# Side Chain by Side Chain: A Minibinder Against a YtxH Domain-Containing Protein

The target is a YtxH domain-containing protein from Bacteroidota.

Target sequence: MDITTLALTAYTLAQPFLTKTGEGIARKIGEDIWSIIKKPFVIKGVSNVEDSAITNKEDFQAQLQQELTNNPEFAAELQKQVMQAQTTLSGNFQQNISSENVEKQINIQQNTGNIQM

Starting minibinder, the first parent sequence: SLEEVAKAIFDIVEKVEPKDFMRLLRDLMRGRMMAKRLAKRDPKNASYYRRLEEIVQAGITALGFKMKIHQEKQAKAAANN

The two are predicted to dock like this:
Amino acid sequence: MDITTLALTAYTLAQPFLTKTGEGIARKIGEDIWSIIKKPFVIKGVSNVEDSAITNKEDFQAQLQQELTNNPEFAAELQKQVMQAQTTLSGNFQQNISSENVEKQINIQQNTGNIQM
Amino acid sequence: SLEEVAKAIFDIVEKVEPKDFMRLLRDLMRGRMMAKRLAKRDPKNASYYRRLEEIVQAGITALGFKMKIHQEKQAKAAANN
């Protein structure tokens, strides 16, 4: 996963925890991802990293990308956690995210007209 | 650039309304399939299309997460009523 994509994905997954908008599995996933994201900032002595990430989203995204570029171990750890979250989401909500299986399911649902709206 | 594509996809996912979740999911999966096909049909540019496929897959993951958050909000609202 490239650095830009990893940073965008990880930040998105952390949002429910950071903004206290997620519950259950979403908050747990966000909390686990955030615990990794904040590590290089805590090491540098940044206080209240959570508030910085919320208040200055674009600046935080750029700093996160810089940390991922400069620290391959951090990038590998974050990517591992993101991949675990992808697996969890596939198992709990999306039956199959593979293009063939999901596309067939969407077409069947639309063709049967089983949505009574 | 692929960076611009990634930012555009994540902006779309951030703004998508619940009524459009399944349509967006279908469109992203079609884009992932097309990137996979182009990597095979144009070997000279295969690494570009594989990177594009990864970007689209990341967008699918983000959308799935947003759908899960929506499902949890719906479940909480039902429990409170």

Every structure and every binding outcome below is computed by a structure prediction model; no assay has measured any of them.

## 1. K76S

K76 sits on the binder's helix 3. In the parent sequence its long side chain lies against the target's E23 and forms a salt bridge with it. The replacement, serine, is short and uncharged.

Computed binding stays about level, so K76 is kept. In the model the binder shifts its pose, and S76 makes a hydrogen bond to the target's E23. That polar contact may roughly make up for the lost charge pairing.

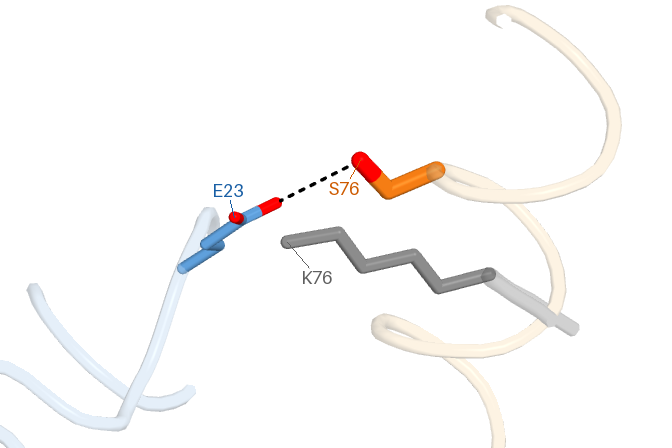
Close-up of K76S, with the binder's old side chain in gray, the new one in orange and the target's E23 in blue. These views use one predicted model apiece and draw its polar contacts as dashes; the text goes by what most predictions agree on, which may be fewer bonds.

## 2. K68Q

Two helical turns before K76, also on helix 3, K68 rests against the target's I25. Glutamine removes the positive charge but keeps a fairly long, polar side chain.

This single replacement is predicted to boost binding by a large margin, and Q68 joins the parent sequence. The pose shifts again. Q68 now lies against the target's L89 and hydrogen-bonds to N92, while the binder's E72 gains contact with the target's G24. A likely reason is that a neutral amide suits a spot where a greasy residue and a polar one sit together, better than a charged amine does.

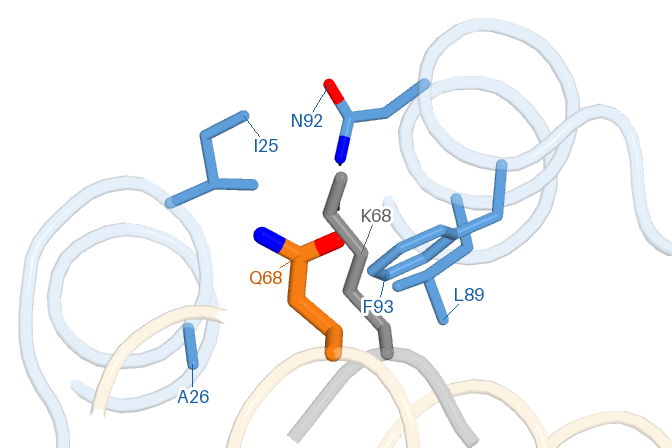
Close-up of K68Q beside target residues I25, A26, L89, N92 and F93.

## 3. F10H and G64L

Two replacements arrive together. F10, on the binder's helix 1, covers the target's L8 and T9. G64, on helix 3, has no side chain to offer and makes only slight contact with the target's L89. Histidine goes in at position 10 and leucine at position 64.

Computed binding goes up, and both replacements are carried forward. H10 still touches L8 and adds a hydrogen bond to T9. L64 reaches L89, F93 and M117 of the target. Filling an empty position with a greasy side chain among greasy neighbors probably helps, but the pair was tested as a unit, so neither change can claim the gain.

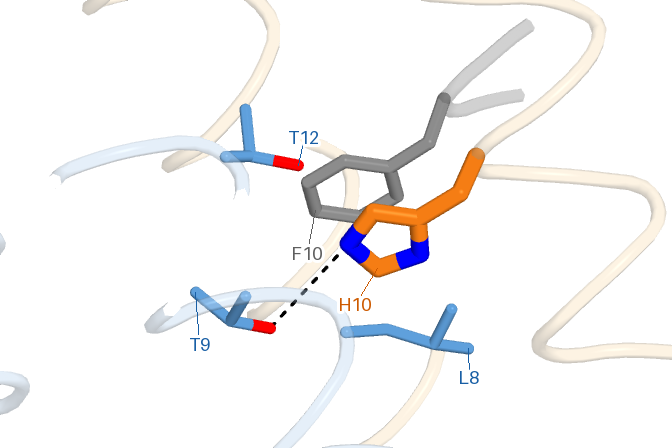
Close-up of F10H beside target residues L8, T9 and T12.

## 4. H10M and F65W

Position 10 changes again, from histidine to methionine; H10 touches the target's L8 and hydrogen-bonds to T9. At the same time F65, on helix 3, becomes tryptophan. F65 is surrounded by the target's L13, P16, A26, I29 and L89.

The pair is predicted to diminish binding severely, and the parent sequence stands. M10 keeps L8 but loses the hydrogen bond. W65 meets T12, L13, Q15 and P16, and no longer reaches A26, I29 or L89. Nearby, the binder's T61 gains L13 and I69 gains A26, whereas Q68 loses I25 and E72 loses G24. Tryptophan may simply be too large for the space phenylalanine fills, though the change at position 10 could share the blame.

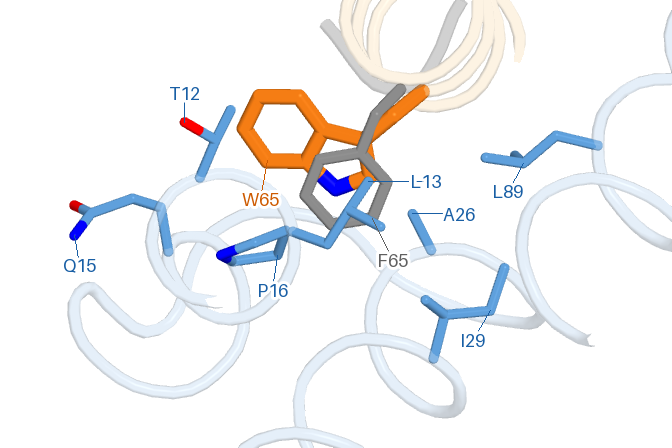
Close-up of F65W beside target residues T12, L13, Q15, P16, A26, I29 and L89.

## 5. A58H and F65E

F65 is replaced once more, this time by glutamate, which is negatively charged. Alongside it A58, on helix 3, becomes histidine. A58 has only slight contact with the target's T5 and T9, while F65 sits in the same greasy surroundings as before.

Computed binding falls steeply, and neither replacement is kept. The model does not place this variant reliably against the target, so no new contacts can be read for H58 or E65. The plainest inference is that a charged side chain is poorly suited to the company of L13, P16, A26, I29 and L89, although A58H was changed too.

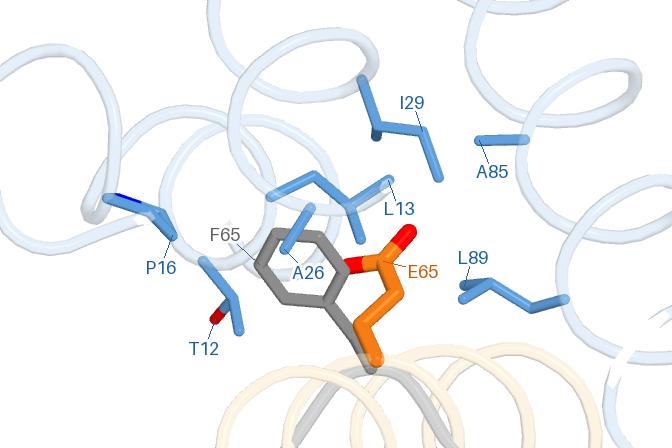
Close-up of F65E, with the variant laid onto the earlier design's pose, beside target residues T12, L13, P16, A26, I29, A85 and L89.

## 6. E54H and A58R

Both positions are on helix 3. E54 lightly touches the target's M1, D2 and T5; A58 lightly touches T5 and T9. Histidine replaces the first and arginine the second.

The outcome is a drop in predicted binding, and the parent sequence is unchanged. H54 has no lasting contact with the target. R58, by contrast, hydrogen-bonds to T5 and lies against T5, L6 and T9. On contacts alone R58 looks like an advance, so the contacts do not explain the result.

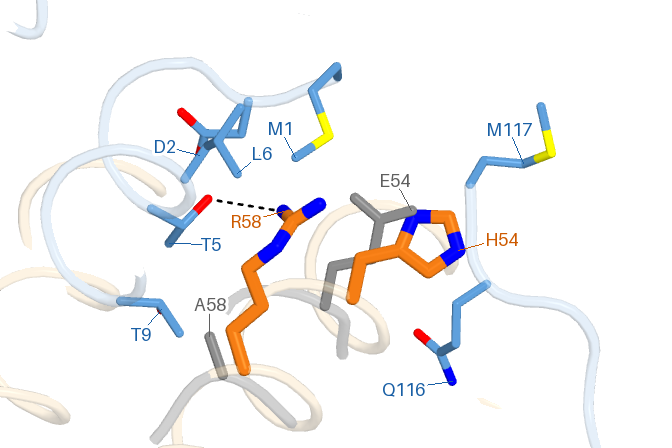
Close-up of E54H and A58R beside target residues M1, D2, T5, L6, T9, Q116 and M117.

## 7. R32N

R32, on helix 2, uses its side chain to hydrogen-bond to the backbone of the target's Q116, near the end of the target chain. Asparagine is also polar, but much shorter and uncharged.

Made alone, this replacement is predicted to diminish binding, and R32 stays. N32 finds no lasting partner on the target, the pose shifts, and the binder's Q57 loses its contact with the target's Q86. Asparagine is probably too short to do arginine's job here.

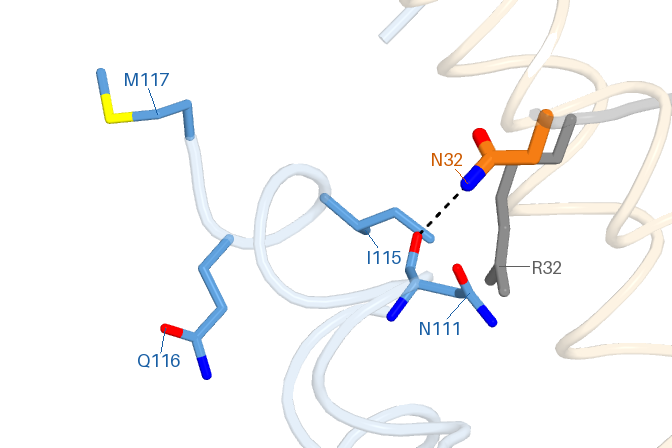
Close-up of R32N beside target residues N111, I115, Q116 and M117.

## 8. E3K

E3, near the start of the binder's helix 1, lies against the target's T4. Lysine reverses its charge.

Computed binding hardly moves, and E3 remains in the parent sequence. K3 touches T4 only lightly. Since T4 is uncharged, the sign of the charge facing it may matter little.

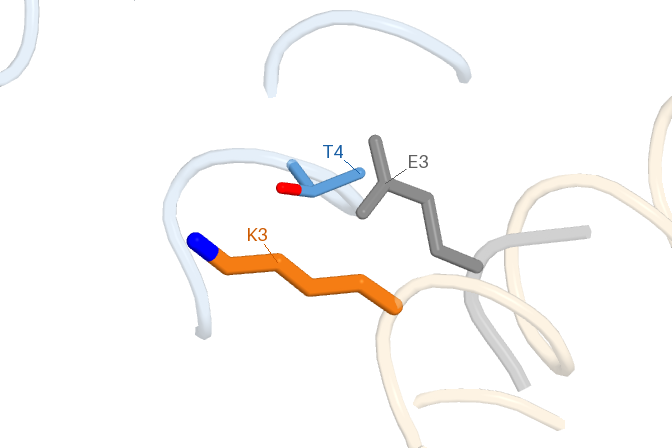
Close-up of E3K beside target residue T4.

## 9. E3D and K7I

Position 3 is tried again, now with aspartate, which keeps the negative charge on a shorter side chain. One turn along helix 1, K7 becomes isoleucine. E3 lies against the target's T4, and K7 makes slight contact with T4 and L8.

Together they are predicted to boost binding, and both enter the parent sequence. D3 still lies against T4 and adds a hydrogen bond to it, despite sitting close to the target's D2, which has the same charge. I7 touches L8 lightly. A greasy side chain may suit L8 better than a charged one, but the two effects cannot be separated.

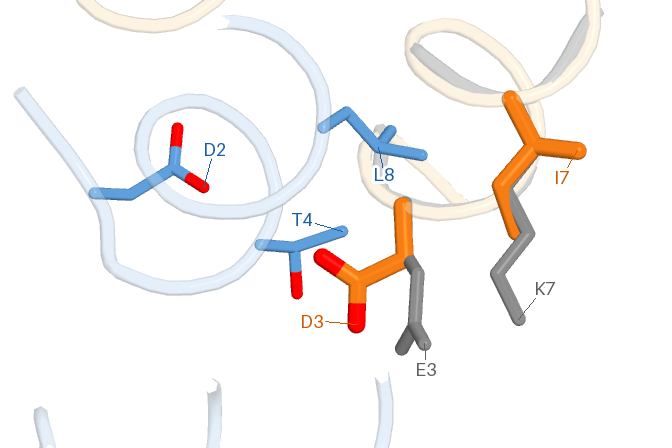
Close-up of E3D and K7I beside target residues D2, T4 and L8.

## 10. H10F and I69V

H10 goes back to phenylalanine, the residue found in the starting minibinder. It currently touches the target's L8 and hydrogen-bonds to T9. On helix 3, I69, which lies against the target's P16, becomes the slightly smaller valine.

Computed binding goes up, and both replacements are carried forward. F10 again covers L8 and T9, while V69 has only light contact with P16 and A26. The aromatic ring's greasy surface is a reasonable match for L8. Still, step 3 also gained while moving the other way at position 10, with G64L beside it, so neither step settles which residue is better there.

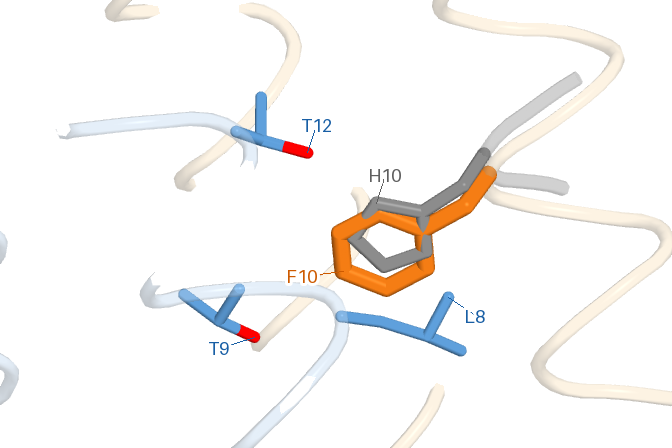
Close-up of H10F beside target residues L8, T9 and T12.

## 11. R30K

R30, on helix 2, has no lasting contact with the target. Lysine keeps the positive charge.

Predicted binding is essentially unchanged, and R30 stays. K30 has no lasting contact either. Elsewhere the binder's E72 gains the target's I25 and M29 loses M117. A like-charged swap away from the contacts would be expected to matter little.

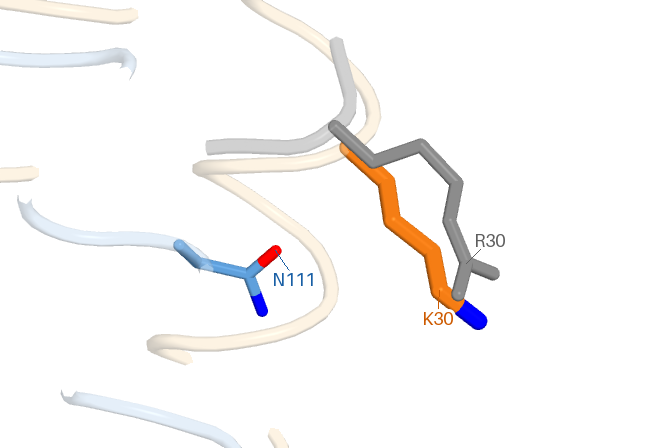
Close-up of R30K beside target residue N111.

## 12. I7T and F10Y

Both replacements are on helix 1, and both add a hydroxyl group. I7 lightly touches the target's L8, and F10 covers L8 and T9. They become threonine and tyrosine.

Computed binding goes down sharply, and the parent sequence keeps I7 and F10. T7 has no lasting contact. Y10 holds on to L8 and T9 and even adds a hydrogen bond to T9, but the binder's D3 loses its contacts with T4. Added polarity near L8 may be unwelcome, though this pair does not show which residue does the harm.

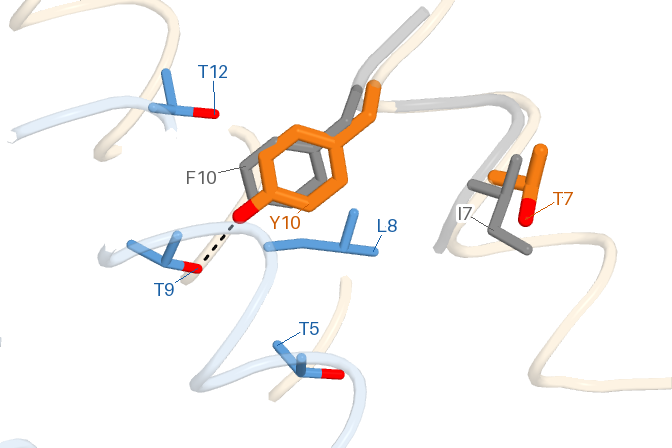
Close-up of I7T and F10Y beside target residues T5, L8, T9 and T12.

## 13. Q57S and E72S

Two longer polar side chains on helix 3 are cut back to serine. Q57 lies against the target's Q86. E72 lies against E23 and G24, and its side chain hydrogen-bonds to the backbone of I25 and A26.

The pair is predicted to diminish binding, and neither is kept. S57 and S72 only graze Q86 and E23 respectively. The pose shifts, and three contacts from helix 2 disappear: M22 with F93, M29 with M117, and R32 with the backbone of Q116. Serine is probably too short to replace what was there, but the loss cannot be divided between the two positions.

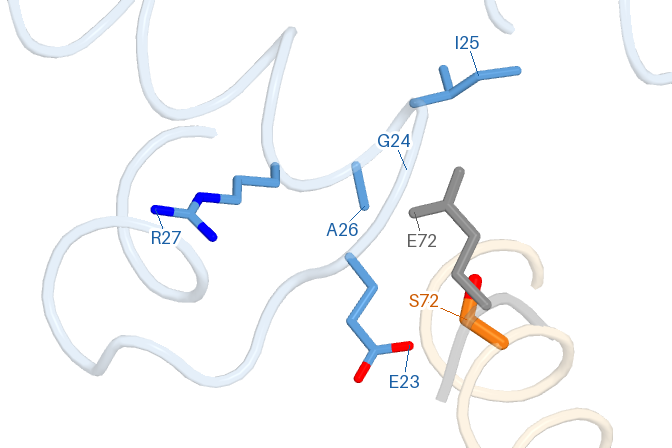
Close-up of E72S beside target residues E23, G24, I25, A26 and R27.

## 14. I7M and R30T

I7, in light contact with the target's L8, becomes methionine. R30, which has no lasting contact, becomes threonine.

Computed binding stays where it was, and the parent sequence is retained. M7 touches L8 as lightly as I7 did, T30 remains out of contact, and the binder's E72 gains the target's I25. Methionine is greasy like isoleucine, which may be why L8 tolerates the exchange.

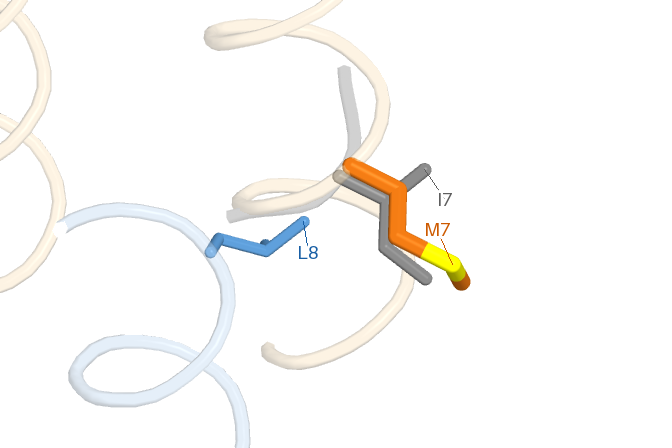
Close-up of I7M beside target residue L8.

## 15. I7V and F10N

I7 becomes valine, a small trim of a greasy side chain. F10, which covers the target's L8 and T9, becomes asparagine, which is smaller and polar.

Predicted binding goes down, and both replacements are dropped. V7 keeps the light contact with L8. N10 still touches L8 and hydrogen-bonds to T12, but it no longer covers T9. The smaller, polar side chain probably offers L8 a poorer surface, although I7V came with it.

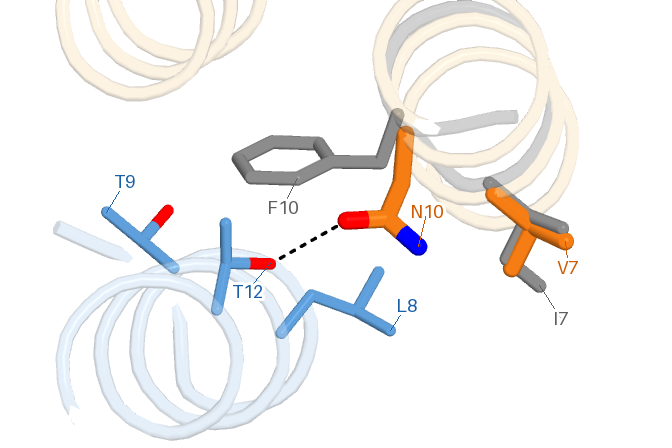
Close-up of I7V and F10N beside target residues L8, T9 and T12.

## 16. F10Y and I55A

Tyrosine returns at position 10, where F10 covers the target's L8 and T9. This time its partner is on helix 3: I55, in light contact with the target's D2 and T5, becomes alanine.

The model again gives weaker binding, and the parent sequence stays as it is. Y10 touches L8 and T9 and hydrogen-bonds to T9, A55 keeps only a light touch on T5, and the binder's R51 gains a salt bridge with D2. These contacts do not account for the drop. Tyrosine has now lost with two different partners, which raises suspicion without proving the case.

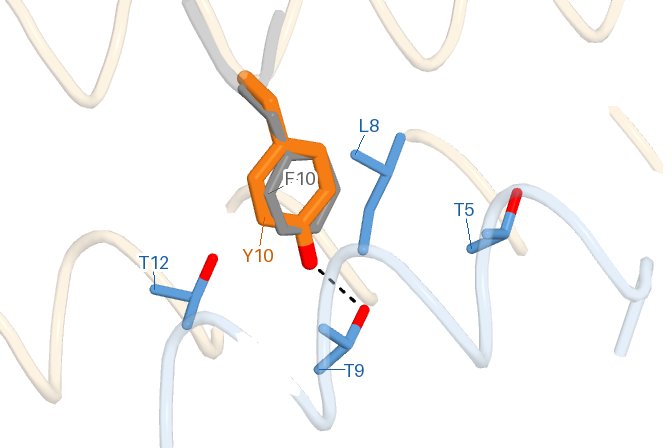
Close-up of F10Y beside target residues T5, L8, T9 and T12.

## 17. Q68F and K76F

Two polar positions on helix 3 become phenylalanine. Q68 lies against the target's I25 and L89 and hydrogen-bonds to N92. K76 lies against E23 and forms a salt bridge with it.

Computed binding goes down, and Q68 and K76 remain. F68 touches I25, A26, L89 and N92, and F76 still lies against E23, but the hydrogen bond and the salt bridge are gone. The binder's M29 gains N111 and E72 gains I25, while M22 loses F93, M29 loses M117 and R32 loses the backbone of Q116. Greasy rings are a doubtful match for N92 and E23, though the pair leaves the two positions entangled.

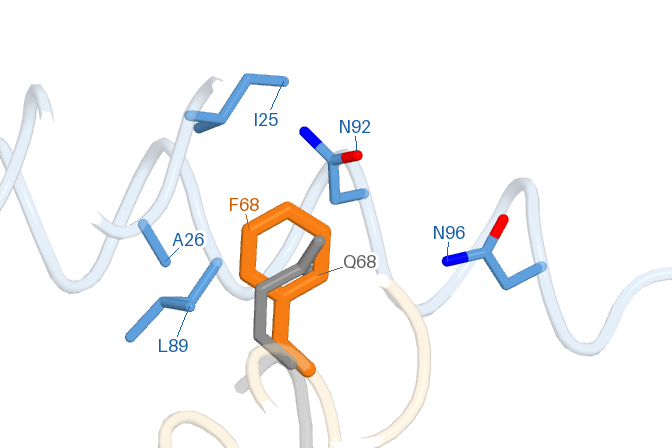
Close-up of Q68F beside target residues I25, A26, L89, N92 and N96.

## The final design

The parent sequence after step 10 is the overall best. It differs from the starting minibinder by E3D, K7I, G64L, K68Q and I69V, with F10 back in place. Its predicted binding is far stronger than the starting minibinder's, and the model is confident of its interface.

Final sequence: SLDEVAIAIFDIVEKVEPKDFMRLLRDLMRGRMMAKRLAKRDPKNASYYRRLEEIVQAGITALLFKMQVHQEKQAKAAANN

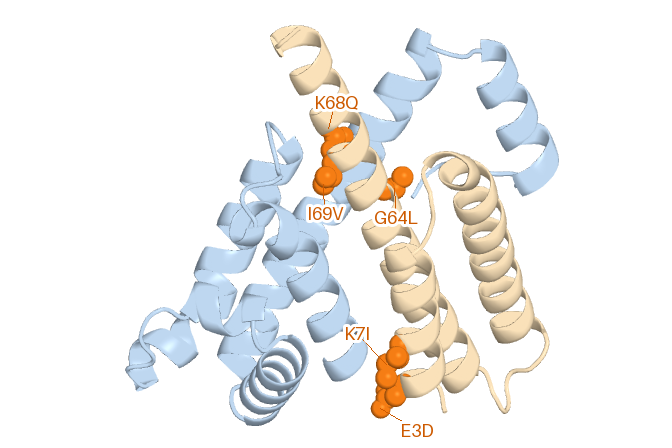
The whole final complex, with the target in pale blue, the binder in pale orange and the side chains that differ from the starting minibinder as orange spheres.

## What this target wants from a binder

The predictions favor a greasy center with polar contacts around it. At the center is the binder's F65, among the target's L13, P16, A26, I29 and L89. Tryptophan and glutamate there both came with severe predicted losses, each alongside another change, so phenylalanine is the residue to keep. L64, against L89, F93 and M117, extends this greasy surface, as do M22, L25 and M29 on helix 2.

Position 68 gives the clearest lesson, because K68Q was tested alone. The predictions favor a neutral, polar side chain that can lie against I25 and L89 and hydrogen-bond to N92. Phenylalanine did worse there, though K76F accompanied it.

On helix 1, F10 suits L8 and T9. Tyrosine and asparagine came with losses, always in company, and histidine was part of one gain, so the preference is likely rather than proven. Position 7 appears to favor a greasy side chain near L8, and methionine seems tolerated. At position 3, aspartate came in with a gain, yet reversing the charge of the earlier glutamate changed little.

Around the edge, reach matters. R32 is worth keeping for the backbone of Q116, since shortening it alone lowered predicted binding. Q57 and E72 look worth keeping too, though they were shortened only together. K76 pairs with the target's E23, but serine did about as well, so that salt bridge seems useful rather than essential. Position 30 looks free to vary.

What the predictions advise against is a charge or a bulkier ring at position 65, short side chains where a long one makes the contact, and trust in contacts alone: R58 and Y10 both gained hydrogen bonds in variants that were predicted to bind less well.